# Mutating a nanobody against a bacterial NUDIX hydrolase

The surface that the nanobody covered on this bacterial NUDIX hydrolase combined helices rich in glutamate, several strands, and a loop bearing an arginine and a tryptophan. All three of the binder's complementarity-determining regions (CDRs) touched it. The structures and binding effects described here were computed, not measured.

Target sequence: MLREISAGAVVVRKAPNGWEMAVIEPQREAHDSGKAAQSDKKRQKQVLALPKGLVDPGEKPEETALREVREETGISGVKLAKLTDIKYMYVRTWGDNQRVFKIVSFYLLRYESGEIDEIAQDMRIEVTRALWIPLGGAERKLAYRGERDVVRLAQKYLESHPQEAH

Starting nanobody: QVQLQESGGGLVQAGGSLRLSCAASGFIRIFQFIGWYRQAPGKEREFVAAIINNRITEYADSVKGRFTISRDNAKNTVYLQMNSLKPEDTAVYYCAAERHRDGIEKEYWGQGTQVTVSS

The predicted pose of the binder on its target:
């Protein structure tokens, strides 16, 4: 069984009307044949997700989270906390049907610099765009249950650390 | 619409060397698998070498010690250095990659480059 280690982040900034968080719209190719046939193929709704990617050799997961945020959103942040690990299994359905155990470590980052959606053209084949959304209720806008849970942890952290609002 | 483009194939005498390149139109660090397969006439496509999860290199037994896979993330290119070539290495070599994100798995294939090893 293969192990796959990734890291990602909730990046927050304080705006006049409350906290906002960065999200991405992943590129979804029309070529969803076979594998996604039993999923949400009839929905044309926008899919929002957290920035994340594979941990490279020599990186700690928190370094990966910082790098993936820069690459997928164009912004930079500083770590406030580790939020949680999301774990699941999937089966590679092309090739040998090998089982993969995936771990995604999620961190809370405070926005520091950069313009959202200023990303390299090479990244556009993976990310259609990046944007800020209000943090309140943001979990309901995300496509994936584990990422909704991560956002709830971020909301709880900020509520218990009001000093971060300054 | 990731595109993979192989180059570097050709004709070489036994004992010689070639280096294949696979240029990707996007970041190669996003792939859970990127590497090489080959197919000789009348045979099934077979695995040659790969980089898995950006860290593990794997090789088919028939090429271990002779072939080396490497990558250059800045150029979004994967290389296959082939040394001590044998006639049985004659095949079309394909670059292949696998991407998994958010429950969706996709595979990508290049068009192939011919390697011919003469006696």
């Amino acid at each position: 069984m293969l192990r796959e280690i990734s890291a990602g982040a909730v990046v927050v900034r304080k705006a006049p009307n409350g906290w906002e968080m960065a999200v991405i719209e992943p590129q979804r190719e029309a070529h969803d044949s076979g594998k996604a046939a039993q999923s949400d193929k009839k929905r044309q709704k926008q899919v929002l997700a957290l920035p994340k990617g594979l941990v490279d050799p020599g990186e700690k997961p928190e370094e990966t989270a910082l790098r993936e945020v820069r690459e997928e959103t164009g912004i930079s942040g500083v770590k406030l906390a580790k939020l949680t690990d999301i774990k699941y299994m999937y089966v590679r359905t092309w090739g040998d049907n090998q089982r993969v155990f995936k771990i995604v470590s999620f961190y809370l980052l405070r926005y520091e610099s950069g313009e959202i959606d200023e990303i390299a053209q090479d990244m556009r084949i993976e990310v259609t765009r990046a944007l800020w959304i209000p943090l309140g209720g943001a979990e309901r806008k995300l496509a994936y249950r584990g990422e909704r849970d991560v956002v709830r942890l971020a909301q709880k952290y900020l509520e218990s650390h009001p000093q971060e609002a300054h | 619409q990731v595109q993979l483009q192989e180059s570097g194939g050709g004709l070489v005498q036994a004992g010689g060397s070639l280096r294949l390149s696979c240029a990707a139109s996007g970041f190669i660090r996003i792939f859970q698998f990127i590497g090489w397969y080959r197919q000789a006439p009348g045979k099934e496509r077979e695995f040659v070498a790969a980089i898995i999860n950006n860290r593990i290199t794997e090789y088919a037994d028939s090429v271990k010690g002779r072939f080396t896979i490497s990558r250059d993330n800045a150029k979004n290119t994967v290389y296959l250095q082939m040394n001590s070539l044998k006639p049985e290495d004659t095949a079309v070599y394909y670059c292949a990659a696998e991407r998994h994100r958010d429950g969706i798995e996709k595979e990508y294939w290049g068009q192939g480059t011919q390697v011919t090893v003469s006696s």

Residues are numbered sequentially along each chain, not by an antibody scheme. Each step was compared with the reference, the best design up to that point.

## Step 1: K106R

The K106R variant was predicted to be neither a better nor a worse binder than the starting reference. Lys106 in CDR3 had formed a salt bridge with target Glu29. Arginine kept the charge but only grazed that loop, and the mutation was not retained.

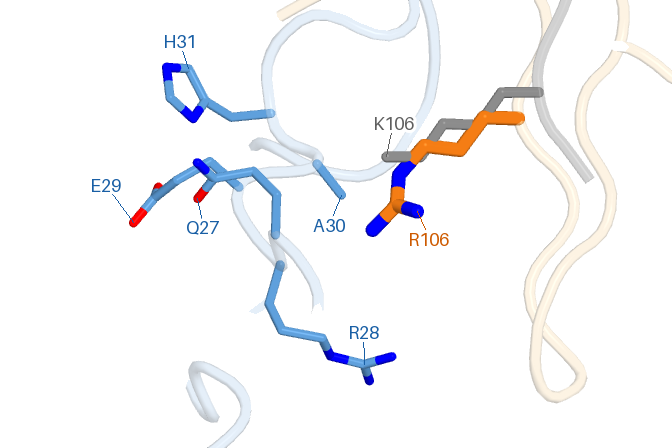
K106R near target Arg28 and Glu29, with the old side chain gray, the new one orange and target residues blue. In every panel, a dashed line is a polar contact in that particular model; the discussion ignores those that don't recur across predictions.

## Step 2: N53H and N54R

The N53H/N54R variant was computed to associate far less readily than the reference. In CDR2, Asn53 had hydrogen-bonded to the backbone of target Arg3, and Asn54 to target Asp56. Losing these bonds may have mattered, but the variant could not be placed reliably, and neither mutation could be singled out.

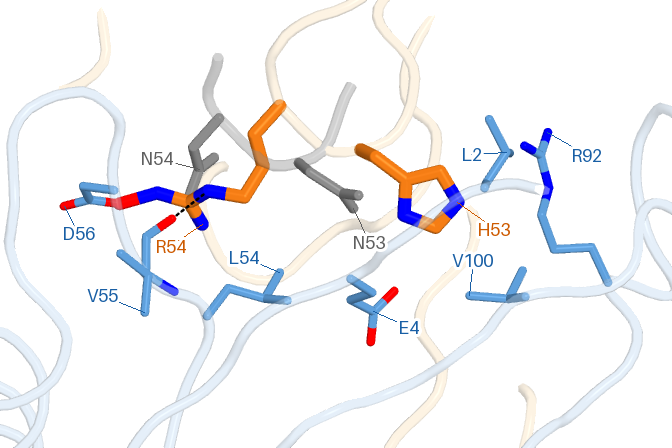
N53H and N54R near target Glu4, Leu54 and Asp56.

## Step 3: G26P and Q32V

In the model, the G26P/Q32V variant seemed to bind far less strongly than the reference. In CDR1, Gly26 had only skirted the target, whereas Gln32 had hydrogen-bonded to target Glu4. Valine cannot make that bond, and proline restricts the backbone. Either could have been responsible, as no dependable complex emerged.

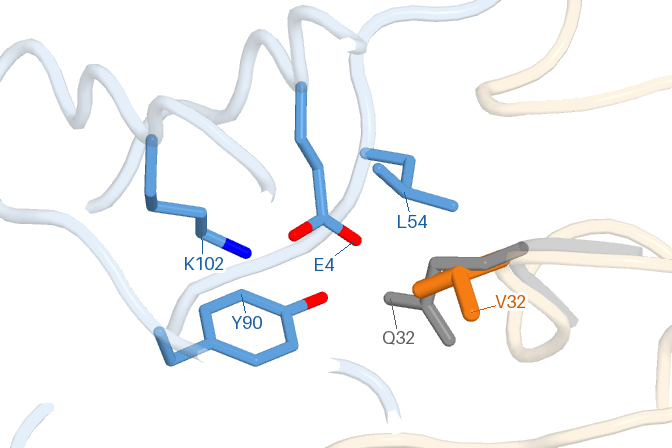
Q32V near target Glu4, Leu54 and Tyr90.

## Step 4: I30R and E98L

The I30R/E98L variant was predicted to be a better binder and became the reference. Ile30 in CDR1 had simply rested against target Glu126. Arg30 formed salt bridges with target Glu68, Glu71, Glu72 and Glu126 and lay against Met123, putting positive charge into an acidic cluster.

In CDR3, Leu98 gave up glutamate's salt bridge to target Arg92 and hydrogen bond to target Trp94, but still packed against both. The share of the gain due to each mutation was not resolved.

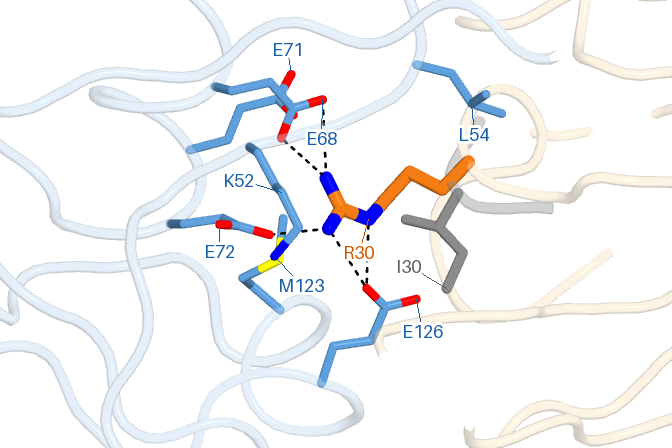
I30R among target Glu68, Glu71, Glu72 and Glu126.

## Step 5: R29K

The R29K variant was expected to associate far less readily than the reference. Lys29 in CDR1 preserved arginine's salt bridges to target Asp56 and Glu71, so the local contacts did not explain the drop. Farther away, binder Ile52 lost contact with target Leu2, and binder Arg55 lost a hydrogen bond to the backbone of target Val55.

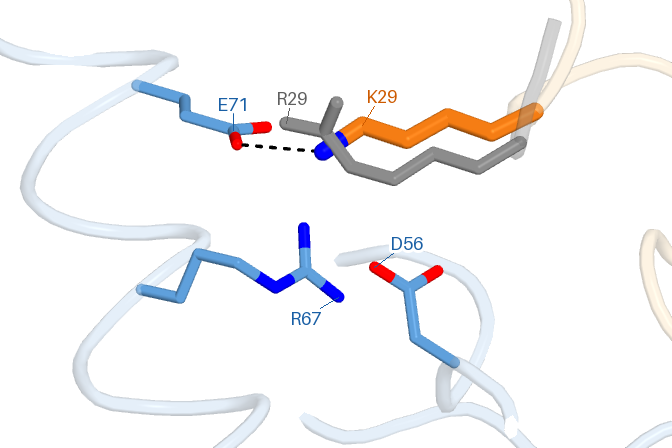
R29K near target Asp56, Arg67 and Glu71.

## Step 6: F31Y

The modelled F31Y variant seemed to bind about as strongly as the reference. Phe31 in CDR1 had merely brushed target Leu54, and tyrosine added only a glancing contact with target Glu126. The hydroxyl apparently found little to do, and phenylalanine stayed.

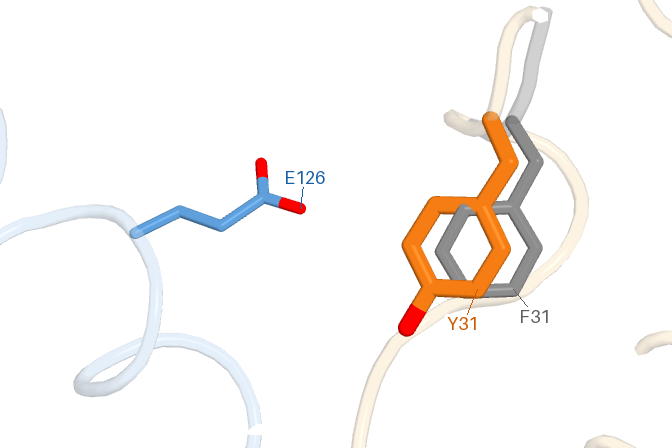
F31Y near target Glu126.

## Step 7: R99Y and K106R

By computation, the R99Y/K106R variant looked no better or worse than the reference. In CDR3, Tyr99 replaced a salt bridge to target Glu126 with a hydrogen bond. Arg106 exchanged lysine's contact with target Glu29 for hydrogen bonds to the backbone of target Gln27 and Ile125. Gains and losses may have balanced, and neither mutation was kept.

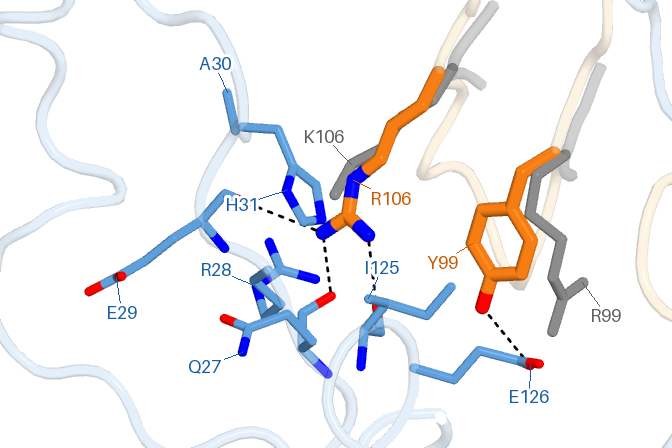
R99Y and K106R near target Gln27, Glu29, Ile125 and Glu126.

## Step 8: E105S

The E105S variant was predicted to associate about as readily as the reference. Glu105 in CDR3 had leaned on target Arg92 and hydrogen-bonded to target Thr93 and the Trp94 backbone. The shorter serine lost these contacts, suggesting that they contributed little or were offset by a new hydrogen bond from binder His100 to target Tyr88. Glutamate remained.

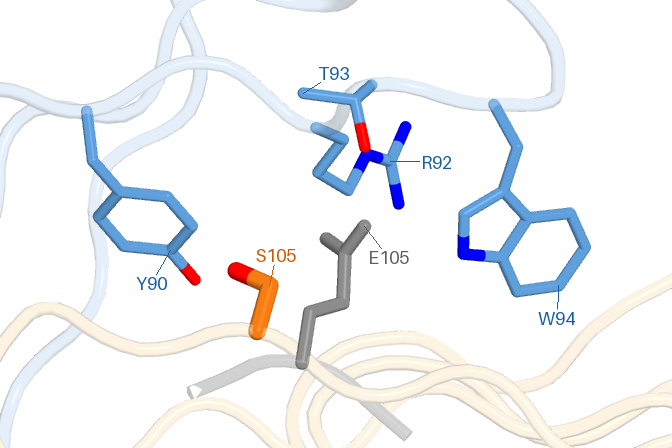
E105S near target Arg92, Thr93 and Trp94.

## Step 9: I52W and R99N

Predicted binding was far weaker for the I52W/R99N variant than for the reference. Ile52 in CDR2 had packed against target Leu2, and Arg99 in CDR3 had paired with target Glu126. Tryptophan may have been too bulky or asparagine too short, but there was no trustworthy placement to decide between them.

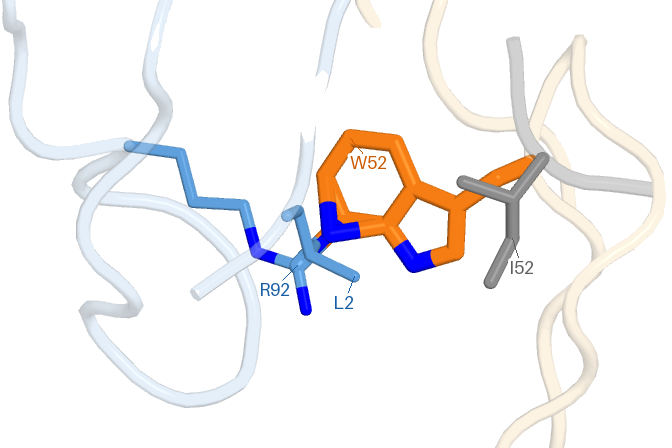
I52W near target Leu2 and Arg92.

## Step 10: R30I and E107D

In the model, the R30I/E107D variant looked like a worse binder than the reference. Restoring binder Ile30 removed the salt bridges to the target's glutamate cluster, while Asp107 in CDR3 touched target Trp94 as glutamate had. The contacts pointed to the loss of Arg30, although that mutation was not tested alone.

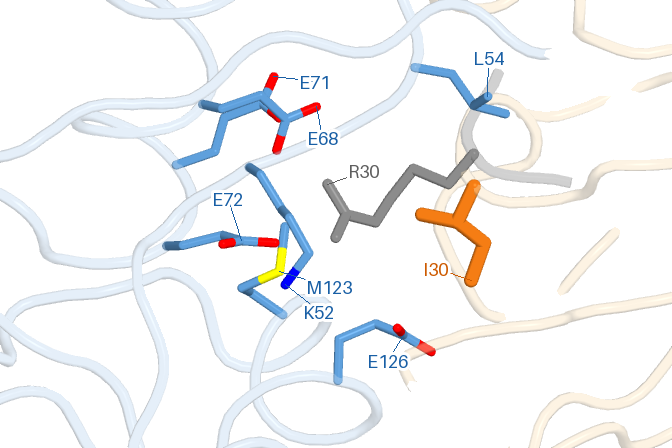
R30I among target Glu68, Glu71, Glu72 and Glu126.

## Step 11: R101Y

The R101Y variant was computed to associate far less readily than the reference. Arg101 in CDR3 had formed a salt bridge with target Glu72, despite lying near the positive target Lys52. With tyrosine, the binding geometry became uncertain. A neutral ring probably could not replace a long, positive side chain at this acidic site.

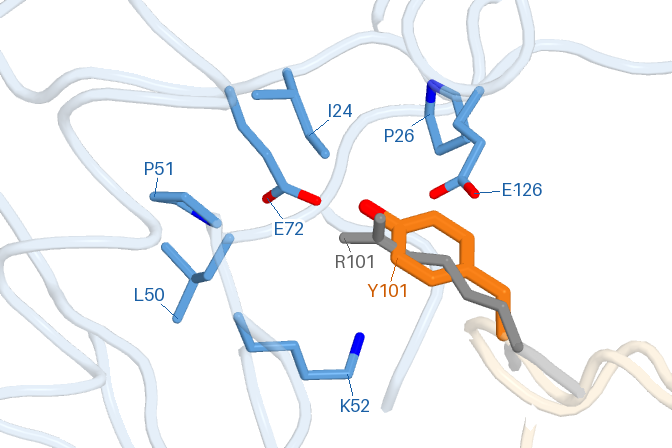
R101Y near target Lys52, Glu72 and Glu126.

## Step 12: F27Y and I52L

The modelled F27Y/I52L variant seemed to bind about as strongly as the reference. Tyr27 in CDR1 still lay against target Asp122 and Met123, and Leu52 in CDR2 still met target Leu2. Both positions appeared to accept similar side chains, and the reference was unchanged.

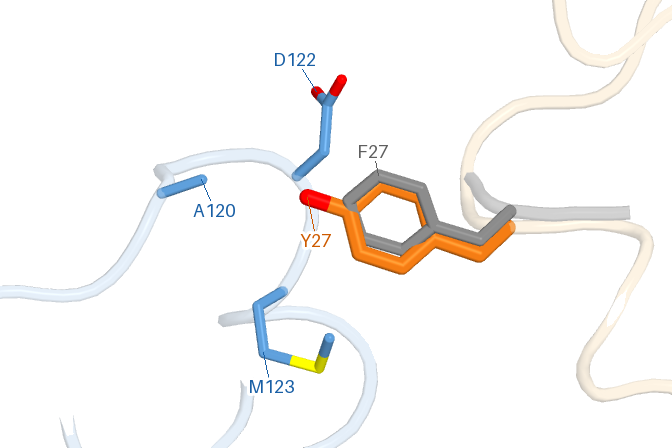
F27Y near target Ala120, Asp122 and Met123.

## Step 13: F27L and R101I

The F27L/R101I variant was predicted to be a far worse binder than the reference. It lacked both the CDR1 ring that had met target Met123 and the CDR3 charge that had paired with target Glu72, and it settled into no convincing position. Given R101Y, losing binder Arg101 might have sufficed, leaving the effect of F27L unknown.

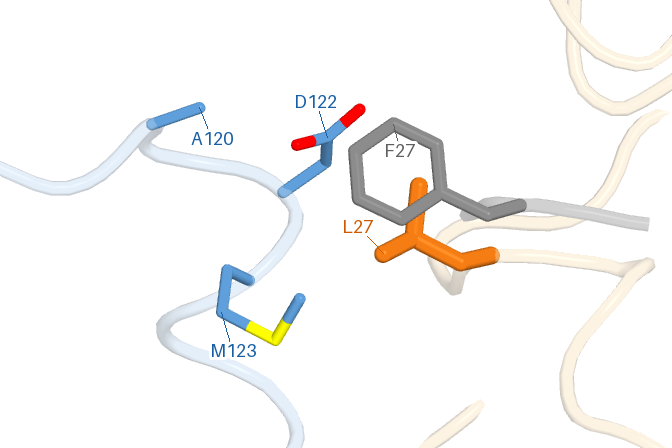
F27L near target Ala120, Asp122 and Met123.

## Step 14: G26A and N53D

The G26A/N53D variant was expected to associate about as readily as the reference. Binder Ala26 remained peripheral, as glycine had been. Binder Asp53 lost the hydrogen bond to the target Arg3 backbone and gained a salt bridge with target Arg92, but sat near the negative target Glu4. These effects plausibly cancelled, and neither mutation was adopted.

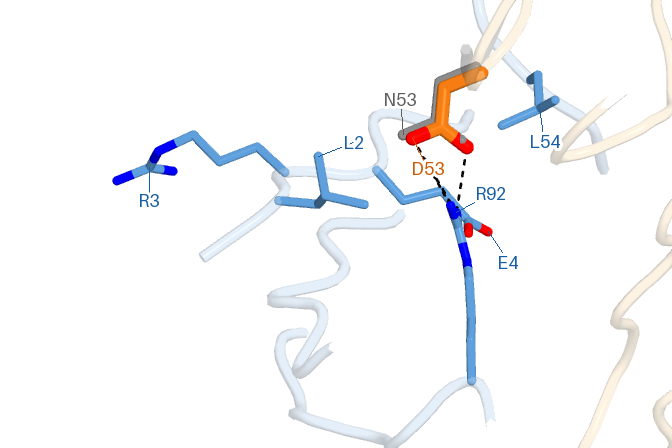
N53D near target Arg3, Glu4 and Arg92.

## Step 15: L98D

Computed binding was far weaker for the L98D variant than for the reference. Binder Leu98 had packed against target Arg92 and Trp94, whereas aspartate yielded no reliable complex. Because glutamate had been accommodated here earlier, charge alone was an unlikely cause. Aspartate was perhaps too short and polar to sustain the packing.

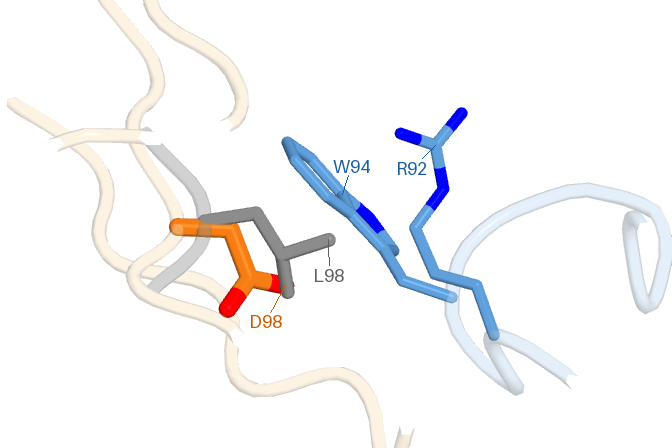
L98D, laid onto the earlier design's pose, near target Arg92 and Trp94.

## Step 16: F33E

In the model, the F33E variant looked like a better binder, and it became the reference. Phe33 in CDR1 had rested on target Trp94. Glutamate kept that contact and added packing and a salt bridge with target Arg92. Complementing this positive charge was the likely source of the gain.

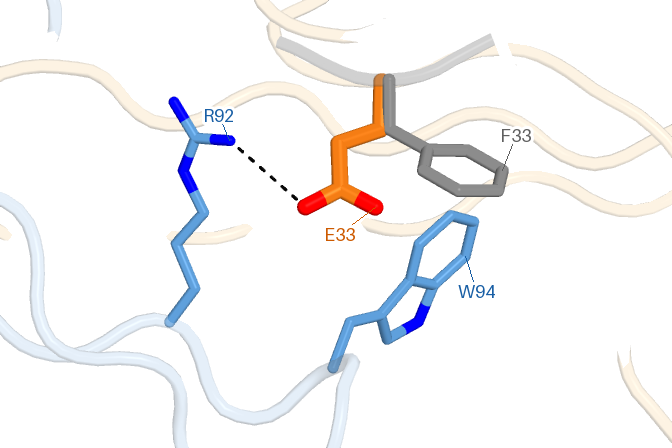
F33E near target Arg92 and Trp94.

## Step 17: N53Y and E58K

The N53Y/E58K variant was predicted to associate more readily than the reference, and both CDR2 mutations were kept. Binder Asn53 had hydrogen-bonded to target Arg92 and the Arg3 backbone. Tyrosine instead spread across target Arg3, Glu4 and Leu54 and hydrogen-bonded to Glu4, a plausible fit for a broad ring on these strands.

Neither glutamate nor lysine at binder position 58 made a lasting contact. Reversing a charge can act at a distance, however, so the gain could not be assigned to tyrosine alone.

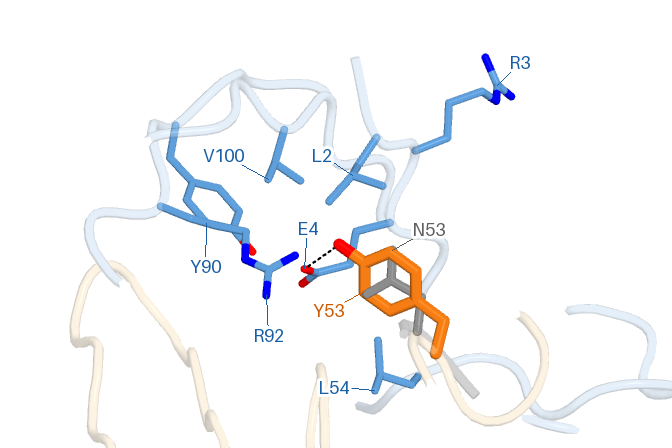
N53Y near target Arg3, Glu4 and Leu54.

## I30R, F33E, N53Y, E58K and E98L together

The best design carried these five mutations and was predicted to bind far better than the starting nanobody, with a confidently modelled interface.

Final nanobody: QVQLQESGGGLVQAGGSLRLSCAASGFIRRFQEIGWYRQAPGKEREFVAAIIYNRITKYADSVKGRFTISRDNAKNTVYLQMNSLKPEDTAVYYCAALRHRDGIEKEYWGQGTQVTVSS

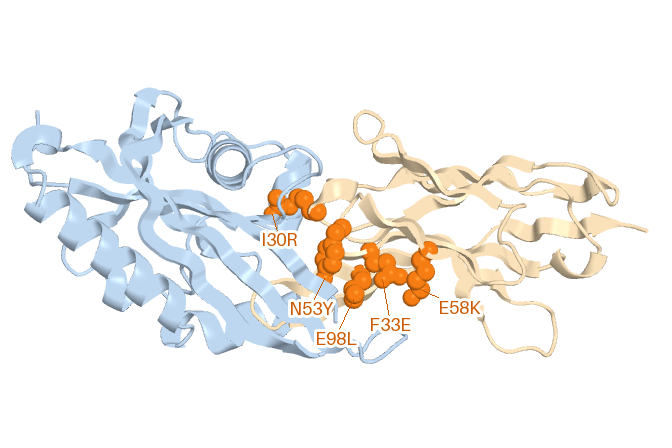
The whole final complex, with the target pale blue, the binder pale orange and side chains that differ from the start as orange spheres.

The predictions favored arginines facing the target's acidic helices, at binder positions 29, 30 and 101. At target Arg92 and Trp94 they favored glutamate at binder position 33 and a side chain able to pack, such as leucine, at 98. Against the target's strands they favored binder Tyr53, tested together with Lys58. Binder position 27 accepted either phenylalanine or tyrosine against target Met123, and positions 31, 105 and 106 tolerated the substitutions tried.

The predictions argued against removing binder Arg101, putting aspartate at 98, or replacing Arg29 even with lysine. They also disfavored the pairs N53H/N54R, G26P/Q32V and I52W/R99N. Overall, they favored a binder matched to each patch: positive toward the glutamate cluster, negative toward target Arg92, and well packed around target Trp94.